# Changes to a nanobody against a MADF domain-containing protein

The target is a MADF domain-containing protein from *Acanthoscelides obtectus*.

Target sequence: MNHLKIDTELLISAIESKNCIWDIACDEYKNRDIKNAAFLEVAAVVVHEFDRLSEKEKHETVLLIQKRWKTARDAYVRDRAKL

Starting nanobody, numbered sequentially along the chain: EVQLVESGGGLVQPGGSLRLSCTASGMTFSGRTVGWYRQAPGNQRELAATILSDGFPLYADSVKGRFTISRDKNTVYLQMNSLKPEDTAVYYCHLLVILSPTSPSHYWGQGTQVTVSS

A model of the two together, with the target as the first chain:
């Protein structure tokens, strides 16, 4: 598995702008294609030289970002008891 | 055919300001991710500032508070204030187009040189 360096603060900031990733009240949250496009946009912006990765590497990178987001979000949700 | 043309680069003293512009032909920036990346000799190309497809501006830590990104229909701007020698780089306009289902298309300009020197 690739261990690409990702700026965590930049990643969180980009994801926070994408309601379809985290807001279950958002109509777009239920749309898998819209959510996948949002994660791809985030990866393309925050991952160095993303456009030069192979399609397999792009897919793996997007999965890594989703995993890191889930871990970070779950920790914040428990702390804030707001989500 | 999509073409991106940058302008506004140049030589400026530390503390000075420059305003970069990037104009698209063949496509508009509406609803799309557009921004500025920069590359100094010997370094990887890195994000300076971008406006995400939903209009949210995103900045690298190294430029926060000094750079302001903005856009209209087919032009994106980067206002660069309080410039430092470490801002010296070629600045590239970048347009990201993601069509459903998942394939991204990247468009890059040819770059404009910004040099900050005494």
């Amino acid at each position: 598995m690739n261990h690409l360096k990702i700026d965590t603060e930049l990643l969180i900031s980009a994801i926070e702008s994408k309601n379809c990733i985290w807001d279950i009240a958002c109509d777009e949250y239920k749309n898998r294609d819209i959510k996948n496009a949002a994660f791809l946009e985030v990866a393309a912006v925050v991952v160095h030289e993303f456009d030069r990765l192979s399609e397999k590497e792009k897919h793996e990178t997007v999965l890594l970002i989703q995993k890191r987001w889930k871990t970070a979000r779950d920790a914040y949700v428990r702390d804030r008891a707001k989500l | 055919e999509v073409q991106l043309v940058e302008s506004g680069g140049g030589l400026v003293q530390p503390g000075g300001s420059l305003r970069l512009s990037c104009t698209a032909s063949g496509m508009t920036f509406s609803g799309r991710t557009v921004g500025w990346y920069r590359q100094a000799p010997g370094n990887q190309r890195e994000l300076a500032a971008t406006i995400l497809s939903d209009g949210f501006p995103l900045y690298a830590d190294s430029v926060k508070g000094r750079f302001t990104i903005s856009r209209d229909k087919n032009t994106v701007y980067l206002q660069m204030n309080s410039l430092k020698p470490e801002d010296t780089a070629v600045y590239y306009c970048h347009l990201l187009v993601i069509l459903s289902p998942t394939s991204p298309s990247h468009y890059w300009g040819q770059g404009t040189q910004v040099t900050v020197s005494s």

All structures and binding outcomes described here come from computation, and none has been measured.

## Leu96Asn and Thr102Leu

The first mutant combines Leu96Asn and Thr102Leu in the binder's CDR3 and is predicted to be strongly deleterious. Leu96 originally rests against the target's Glu41 and Ala44, while Thr102 only grazes target Leu40. The mutant has no reliable placement on the target. Losing a nonpolar contact at 96 may be responsible, but the two changes cannot be separated. The starting design is retained.

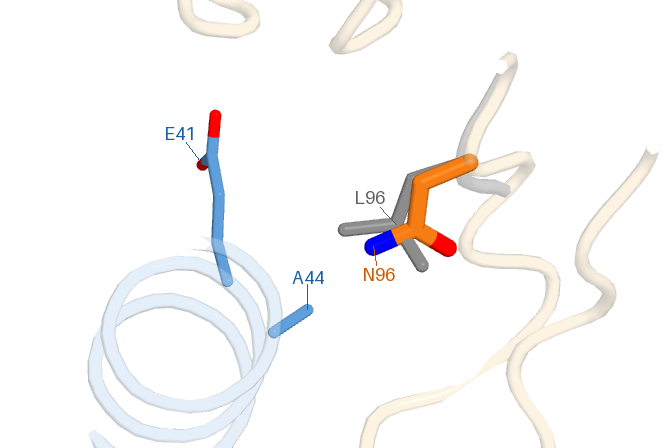
Leu96Asn beside target Glu41 and Ala44, with the old side chain in gray, the new one in orange and target residues in blue. Here and below, any dashes link polar atoms that lie close in one sampled model; the text follows the consensus of the predictions, so the two can differ.

## Thr50Asp and Leu52Phe

For Thr50Asp with Leu52Phe, both in CDR2, the predicted effect is negative. Thr50 lies at the edge of target Val45, and Leu52 fits against target Ala14, Glu41 and Val45. The mutant's position is uncertain. A charge beside valine could be costly, as could a rigid ring in the space leucine fills. Neither change is kept.

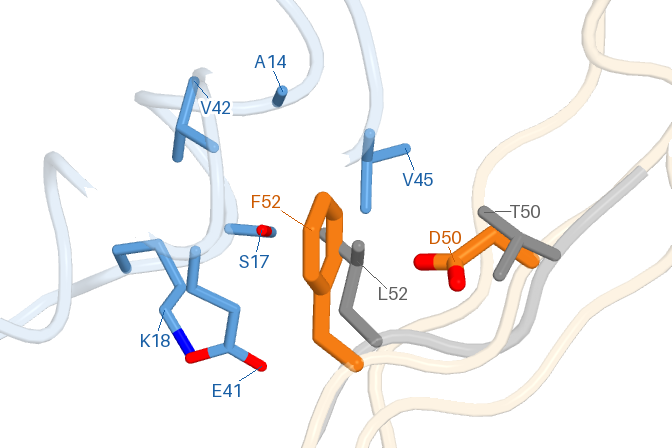
Thr50Asp and Leu52Phe among target residues including Ala14, Glu41 and Val45.

## Ser53Tyr

Ser53Tyr, in CDR2, is predicted to be strongly deleterious. The serine hydrogen-bonds to the target's Lys18 and Glu41, and its backbone also bonds to Glu41. No dependable complex emerges with tyrosine, whose hydroxyl sits beyond a large ring and probably cannot reach the same partners. Serine stays.

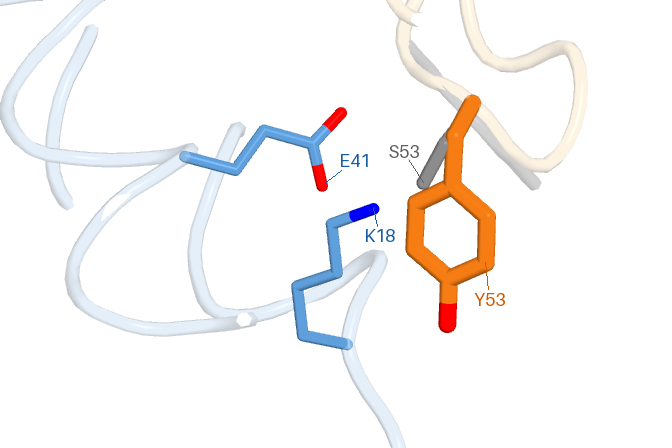
Ser53Tyr with target Lys18 and Glu41.

## Asp54Tyr and His106Arg

Pairing Asp54Tyr in CDR2 with His106Arg in CDR3 has a negative predicted effect. Asp54 forms a hydrogen bond with target Ser17 and a salt bridge with target Lys18, while His106 lies against target Asp51. Arginine might seem a natural partner for that aspartate, but the mutant cannot be placed with confidence, and either change could be the cause. Both are dropped.

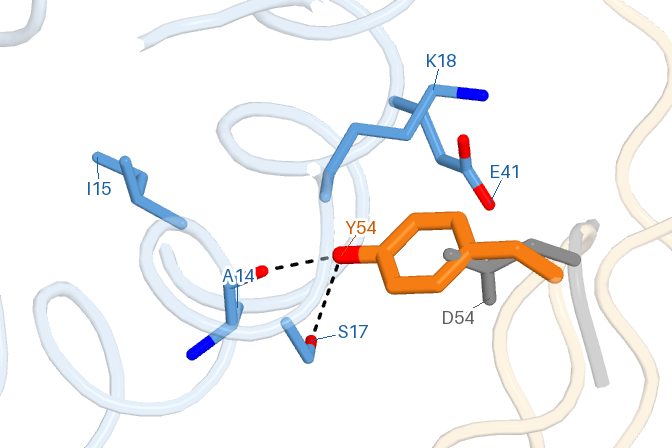
Asp54Tyr near target residues including Ser17 and Lys18.

## Leu96Lys

On its own, the CDR3 change Leu96Lys is predicted to be strongly deleterious. Although lysine could in principle pair with target Glu41, no convincing binding arrangement results. Leucine's contact with Glu41 and Ala44 suggests why: a glutamate has nonpolar carbons as well as a charged tip, and this site seems to call for hydrophobic cover. Leu96 is retained.

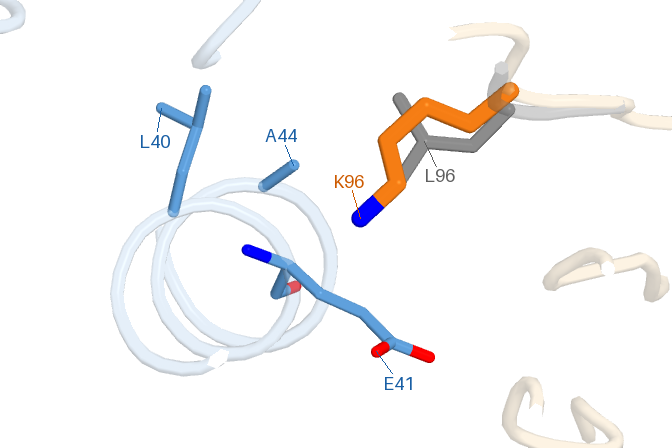
Leu96Lys laid onto the earlier design's pose, with target Leu40, Glu41 and Ala44.

## Ser53Leu

The predicted effect of Ser53Leu is strongly negative, and the change is discarded. Leucine's side chain cannot replace serine's hydrogen bonds to target Lys18 and Glu41, and the modelled complex becomes unreliable. Together with the tyrosine mutant, this suggests that CDR2 needs a polar group close to the backbone here.

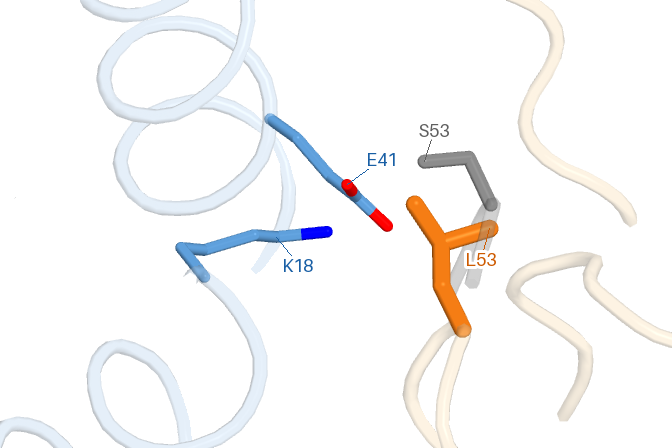
Ser53Leu with target Lys18 and Glu41.

## Thr33Ile and Ser53Thr

Thr33Ile in CDR1 and Ser53Thr in CDR2 are together predicted to be strongly deleterious. Both original residues hydrogen-bond to target Glu41, and Ser53 also reaches target Lys18. Isoleucine removes the hydroxyl at 33, whereas threonine keeps one at 53 but adds a branch. Either could disturb the bonding around Glu41, though the mutant's placement is too uncertain to tell. The starting design remains the best so far.

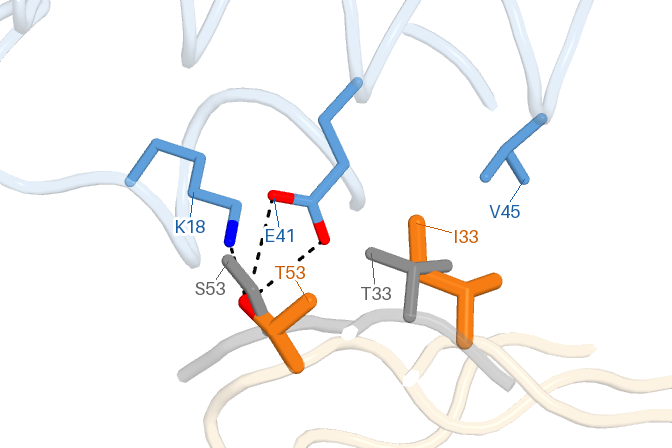
Thr33Ile and Ser53Thr with target Lys18, Glu41 and Val45.

## Asp54Asn and Phe56Leu

The CDR2 pair Asp54Asn and Phe56Leu is predicted to be beneficial. Asn54 gives up aspartate's salt bridge to target Lys18 and hydrogen-bonds to the backbone of target Ser17. Leu56 touches Ser17, as phenylalanine did. Elsewhere, binder Thr33 settles against target Glu41, binder Leu52 loses contact with target Val45, and binder Asp61 is no longer close to the like-charged target Asp7.

An amide can donate a hydrogen bond where a carboxylate cannot, which may suit the target's backbone, but neither change can be credited alone. This mutant becomes the best design so far.

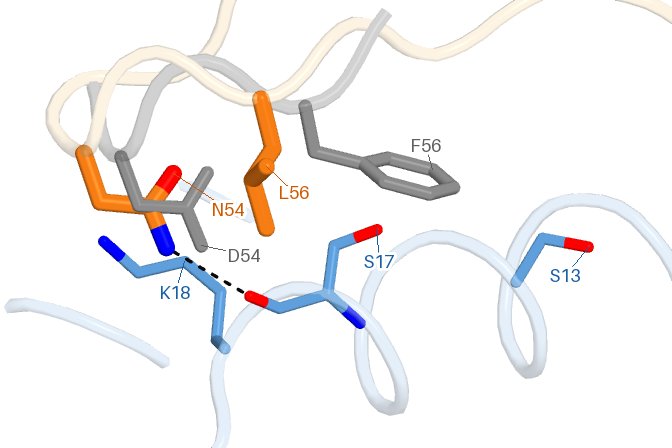
Asp54Asn and Phe56Leu with target Ser13, Ser17 and Lys18.

## Thr28Ser

Thr28Ser is predicted to be neutral. Neither residue makes lasting contact with the target from this CDR1 position, so removing a methyl group presumably matters little. The best design so far keeps Thr28.

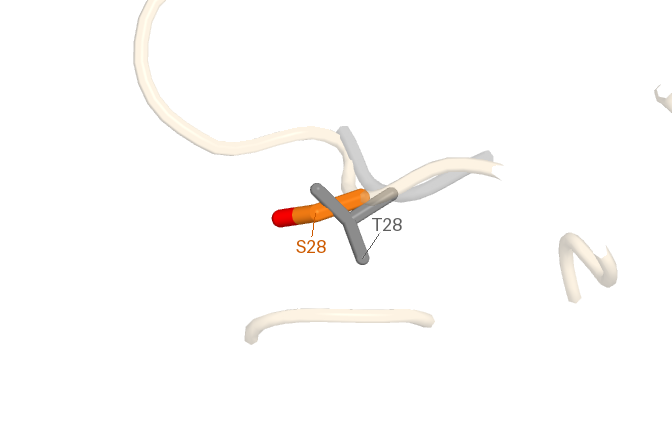
Thr28Ser, with no target residue close enough to be drawn.

## Ile98Tyr and His106Leu

Two CDR3 changes, Ile98Tyr and His106Leu, have a negative predicted effect in combination. Ile98 contacts target Leu40 and Glu41, while Tyr98 keeps the Leu40 contact and hydrogen-bonds to the Glu41 backbone. Leu106 lies against target Asp51, as histidine did.

Binder Thr33 loses its close fit against Glu41. The framework's Arg45 gains a backbone hydrogen bond to target His48 and moves clear of target Arg52, but loses a salt bridge to Asp51. The losses may outweigh the new bonds, and neither change is carried forward.

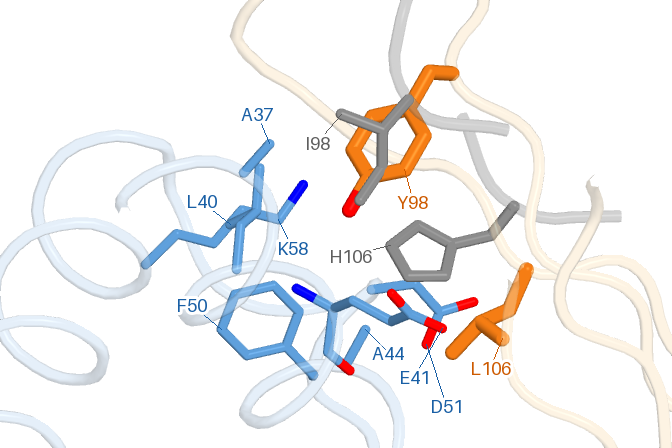
Ile98Tyr and His106Leu among target residues including Leu40, Glu41 and Asp51.

## Ser53Arg and Leu96Asn

A mutant carrying Ser53Arg in CDR2 and Leu96Asn in CDR3 is predicted to be strongly deleterious and is set aside. It has no well-defined position on the target. Arginine puts a long, positive side chain where serine bonded to target Lys18 and Glu41, and asparagine removes leucine's nonpolar cover of Glu41 and Ala44. Either could account for the result.

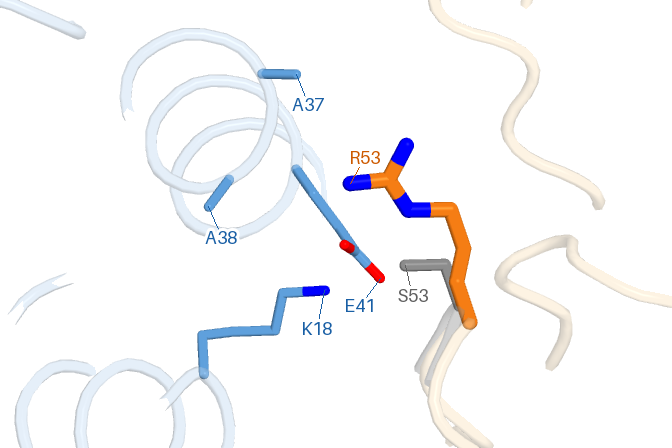
Ser53Arg laid onto the earlier design's pose, near target residues including Lys18 and Glu41.

## Ser53Asp

Ser53Asp is predicted to be beneficial. In place of serine's side-chain hydrogen bonds, aspartate forms a salt bridge with target Lys18. It keeps the backbone hydrogen bond to target Glu41 and nestles against that residue despite their like charges.

The attraction to Lys18 apparently outweighs the repulsion. A short acid can engage this lysine in a way that tyrosine, leucine and arginine cannot, although the gain is seen only with the neighboring Asp54 already changed to neutral asparagine. Asp53 joins the best design so far.

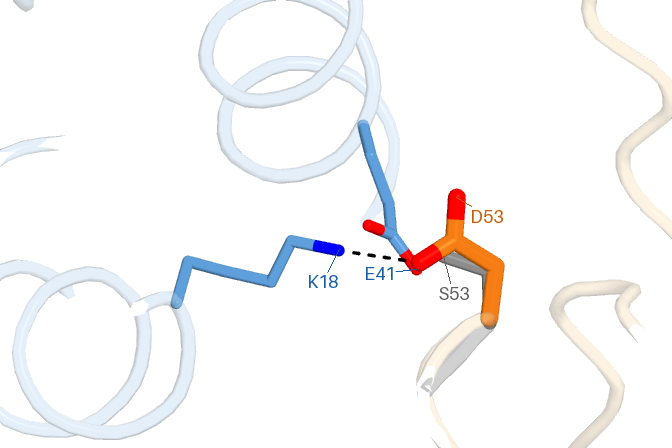
Ser53Asp with target Lys18 and Glu41.

## Thr33Leu and Pro104Val

With Thr33Leu in CDR1 and Pro104Val in CDR3, the predicted effect is strongly negative. Thr33 both touches and hydrogen-bonds to target Glu41, and Pro104 rests on target Leu40. The mutant yields no trustworthy complex and is not kept. Like the earlier Thr33Ile mutant, it lacks the hydroxyl at 33, which hints that this group matters, but each includes a second change.

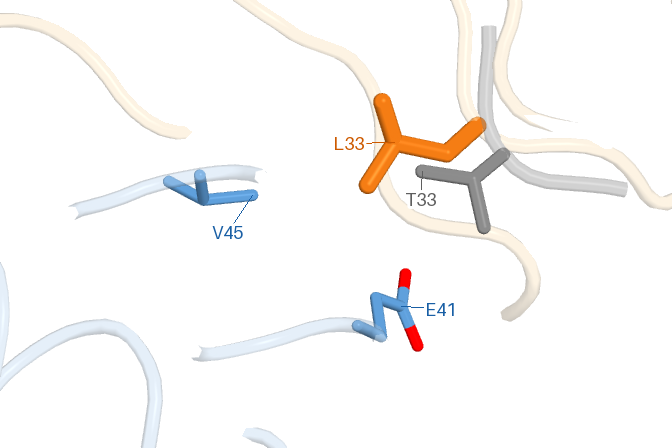
Thr33Leu with target Glu41 and Val45.

## Leu56Gln

The CDR2 change Leu56Gln is predicted to be neutral. Glutamine lies against target Ser17 just as leucine does, suggesting that this contact tolerates both polar and nonpolar side chains. Leu56 stays in place.

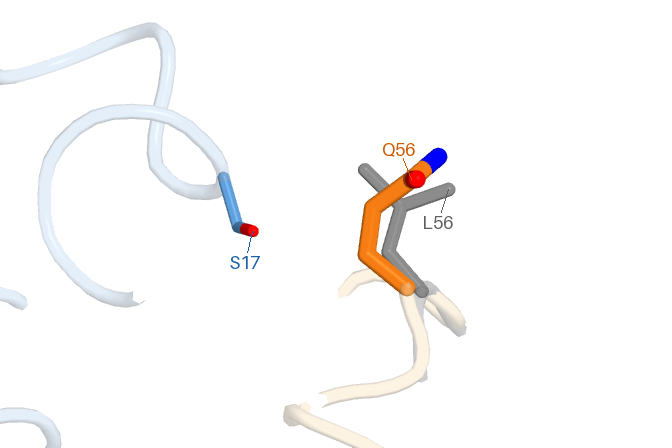
Leu56Gln beside target Ser17.

## Thr50Leu

Thr50Leu, also in CDR2, is predicted to be deleterious. Threonine by now sits against target Val45, and leucine keeps that contact. The differences appear in the binder's framework: Gln44 loses its hydrogen bond to target His48, while Arg45 gains a backbone bond to His48 but no longer rests against target Glu49. The larger side chain may shift how the framework sits on this target loop. Thr50 is retained.

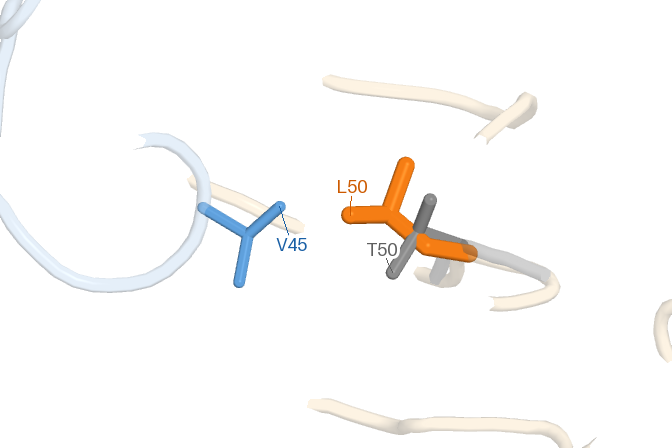
Thr50Leu beside target Val45.

## Pro57Asn and Leu96Lys

Combining Pro57Asn in CDR2 with Leu96Lys in CDR3 gives a strongly negative predicted effect. Pro57 only brushes target Ser17, whereas Leu96 covers target Glu41 and Ala44. The mutant's placement is unresolved. Leu96Lys alone had a similar predicted effect on the starting design, so it is the likelier cause. Both changes are discarded.

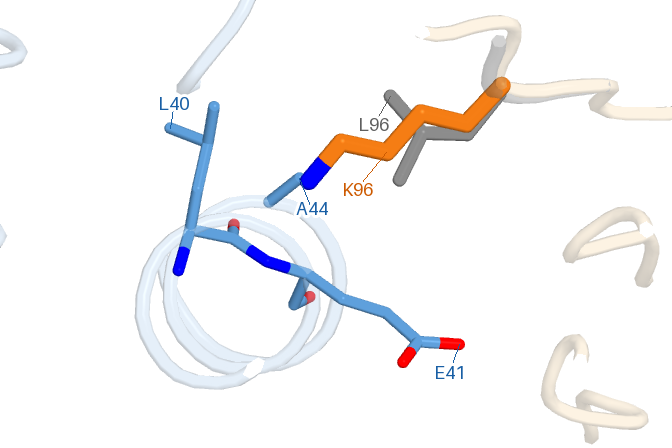
Leu96Lys laid onto the earlier design's pose, with target Leu40, Glu41 and Ala44.

## Pro104Ala

Pro104Ala, in CDR3, is predicted to be beneficial and is kept. Alanine makes only slight contact with target Leu40, against which proline rested, but binder Pro101 now meets target Asp33. Removing the proline ring may let the loop settle differently, although the contacts do not fully explain the gain.

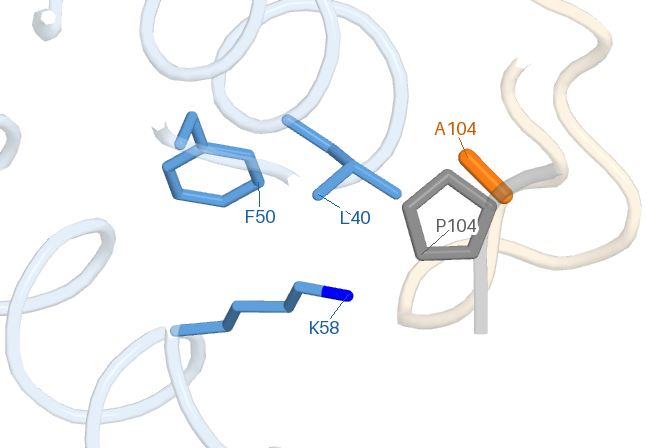
Pro104Ala with target Leu40, Phe50 and Lys58.

## The final design

The best design overall carries Ser53Asp, Asp54Asn, Phe56Leu and Pro104Ala. It is predicted to bind far better than the starting nanobody, with moderate confidence in the modelled interface.

Final sequence: EVQLVESGGGLVQPGGSLRLSCTASGMTFSGRTVGWYRQAPGNQRELAATILDNGLPLYADSVKGRFTISRDKNTVYLQMNSLKPEDTAVYYCHLLVILSPTSASHYWGQGTQVTVSS

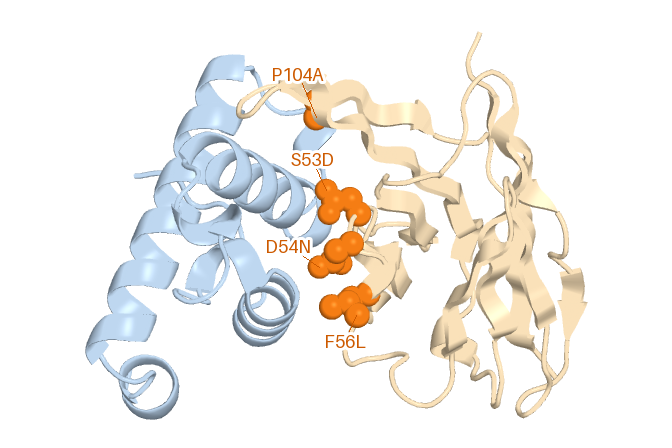
The final complex, with the target in pale blue, the binder in pale orange and the side chains that differ from the start as orange spheres.

## What the predictions favor for this target

The interface centers on the target helix bearing Leu40, Glu41, Ala44 and Val45. Here the predictions favor aliphatic side chains at binder positions 52, 96 and 98, alongside threonines at 33, which hydrogen-bonds to Glu41, and 50, which touches Val45. Leu96 has the firmest support, since every mutant replacing it is predicted to be strongly deleterious.

Near target Ser17 and Lys18, the favored arrangement is a short acid at binder position 53 and an amide at 54, with leucine or glutamine at 56. Alanine is preferred to proline at 104.

Other binder residues complete the modelled interface. Leu47 and Leu58 cover target Leu10, while Tyr37, Gln44, Arg45, His106 and Trp108 engage the stretch from target Ala44 to Asp51. Of these, only His106 is varied, and never alone.

The predictions argue against lysine at 96, aromatic or hydrophobic side chains at 53, and leucine at 50. Paired changes also suggest, less firmly, avoiding asparagine at 96, arginine at 53, aspartate at 50 and loss of the hydroxyl at 33.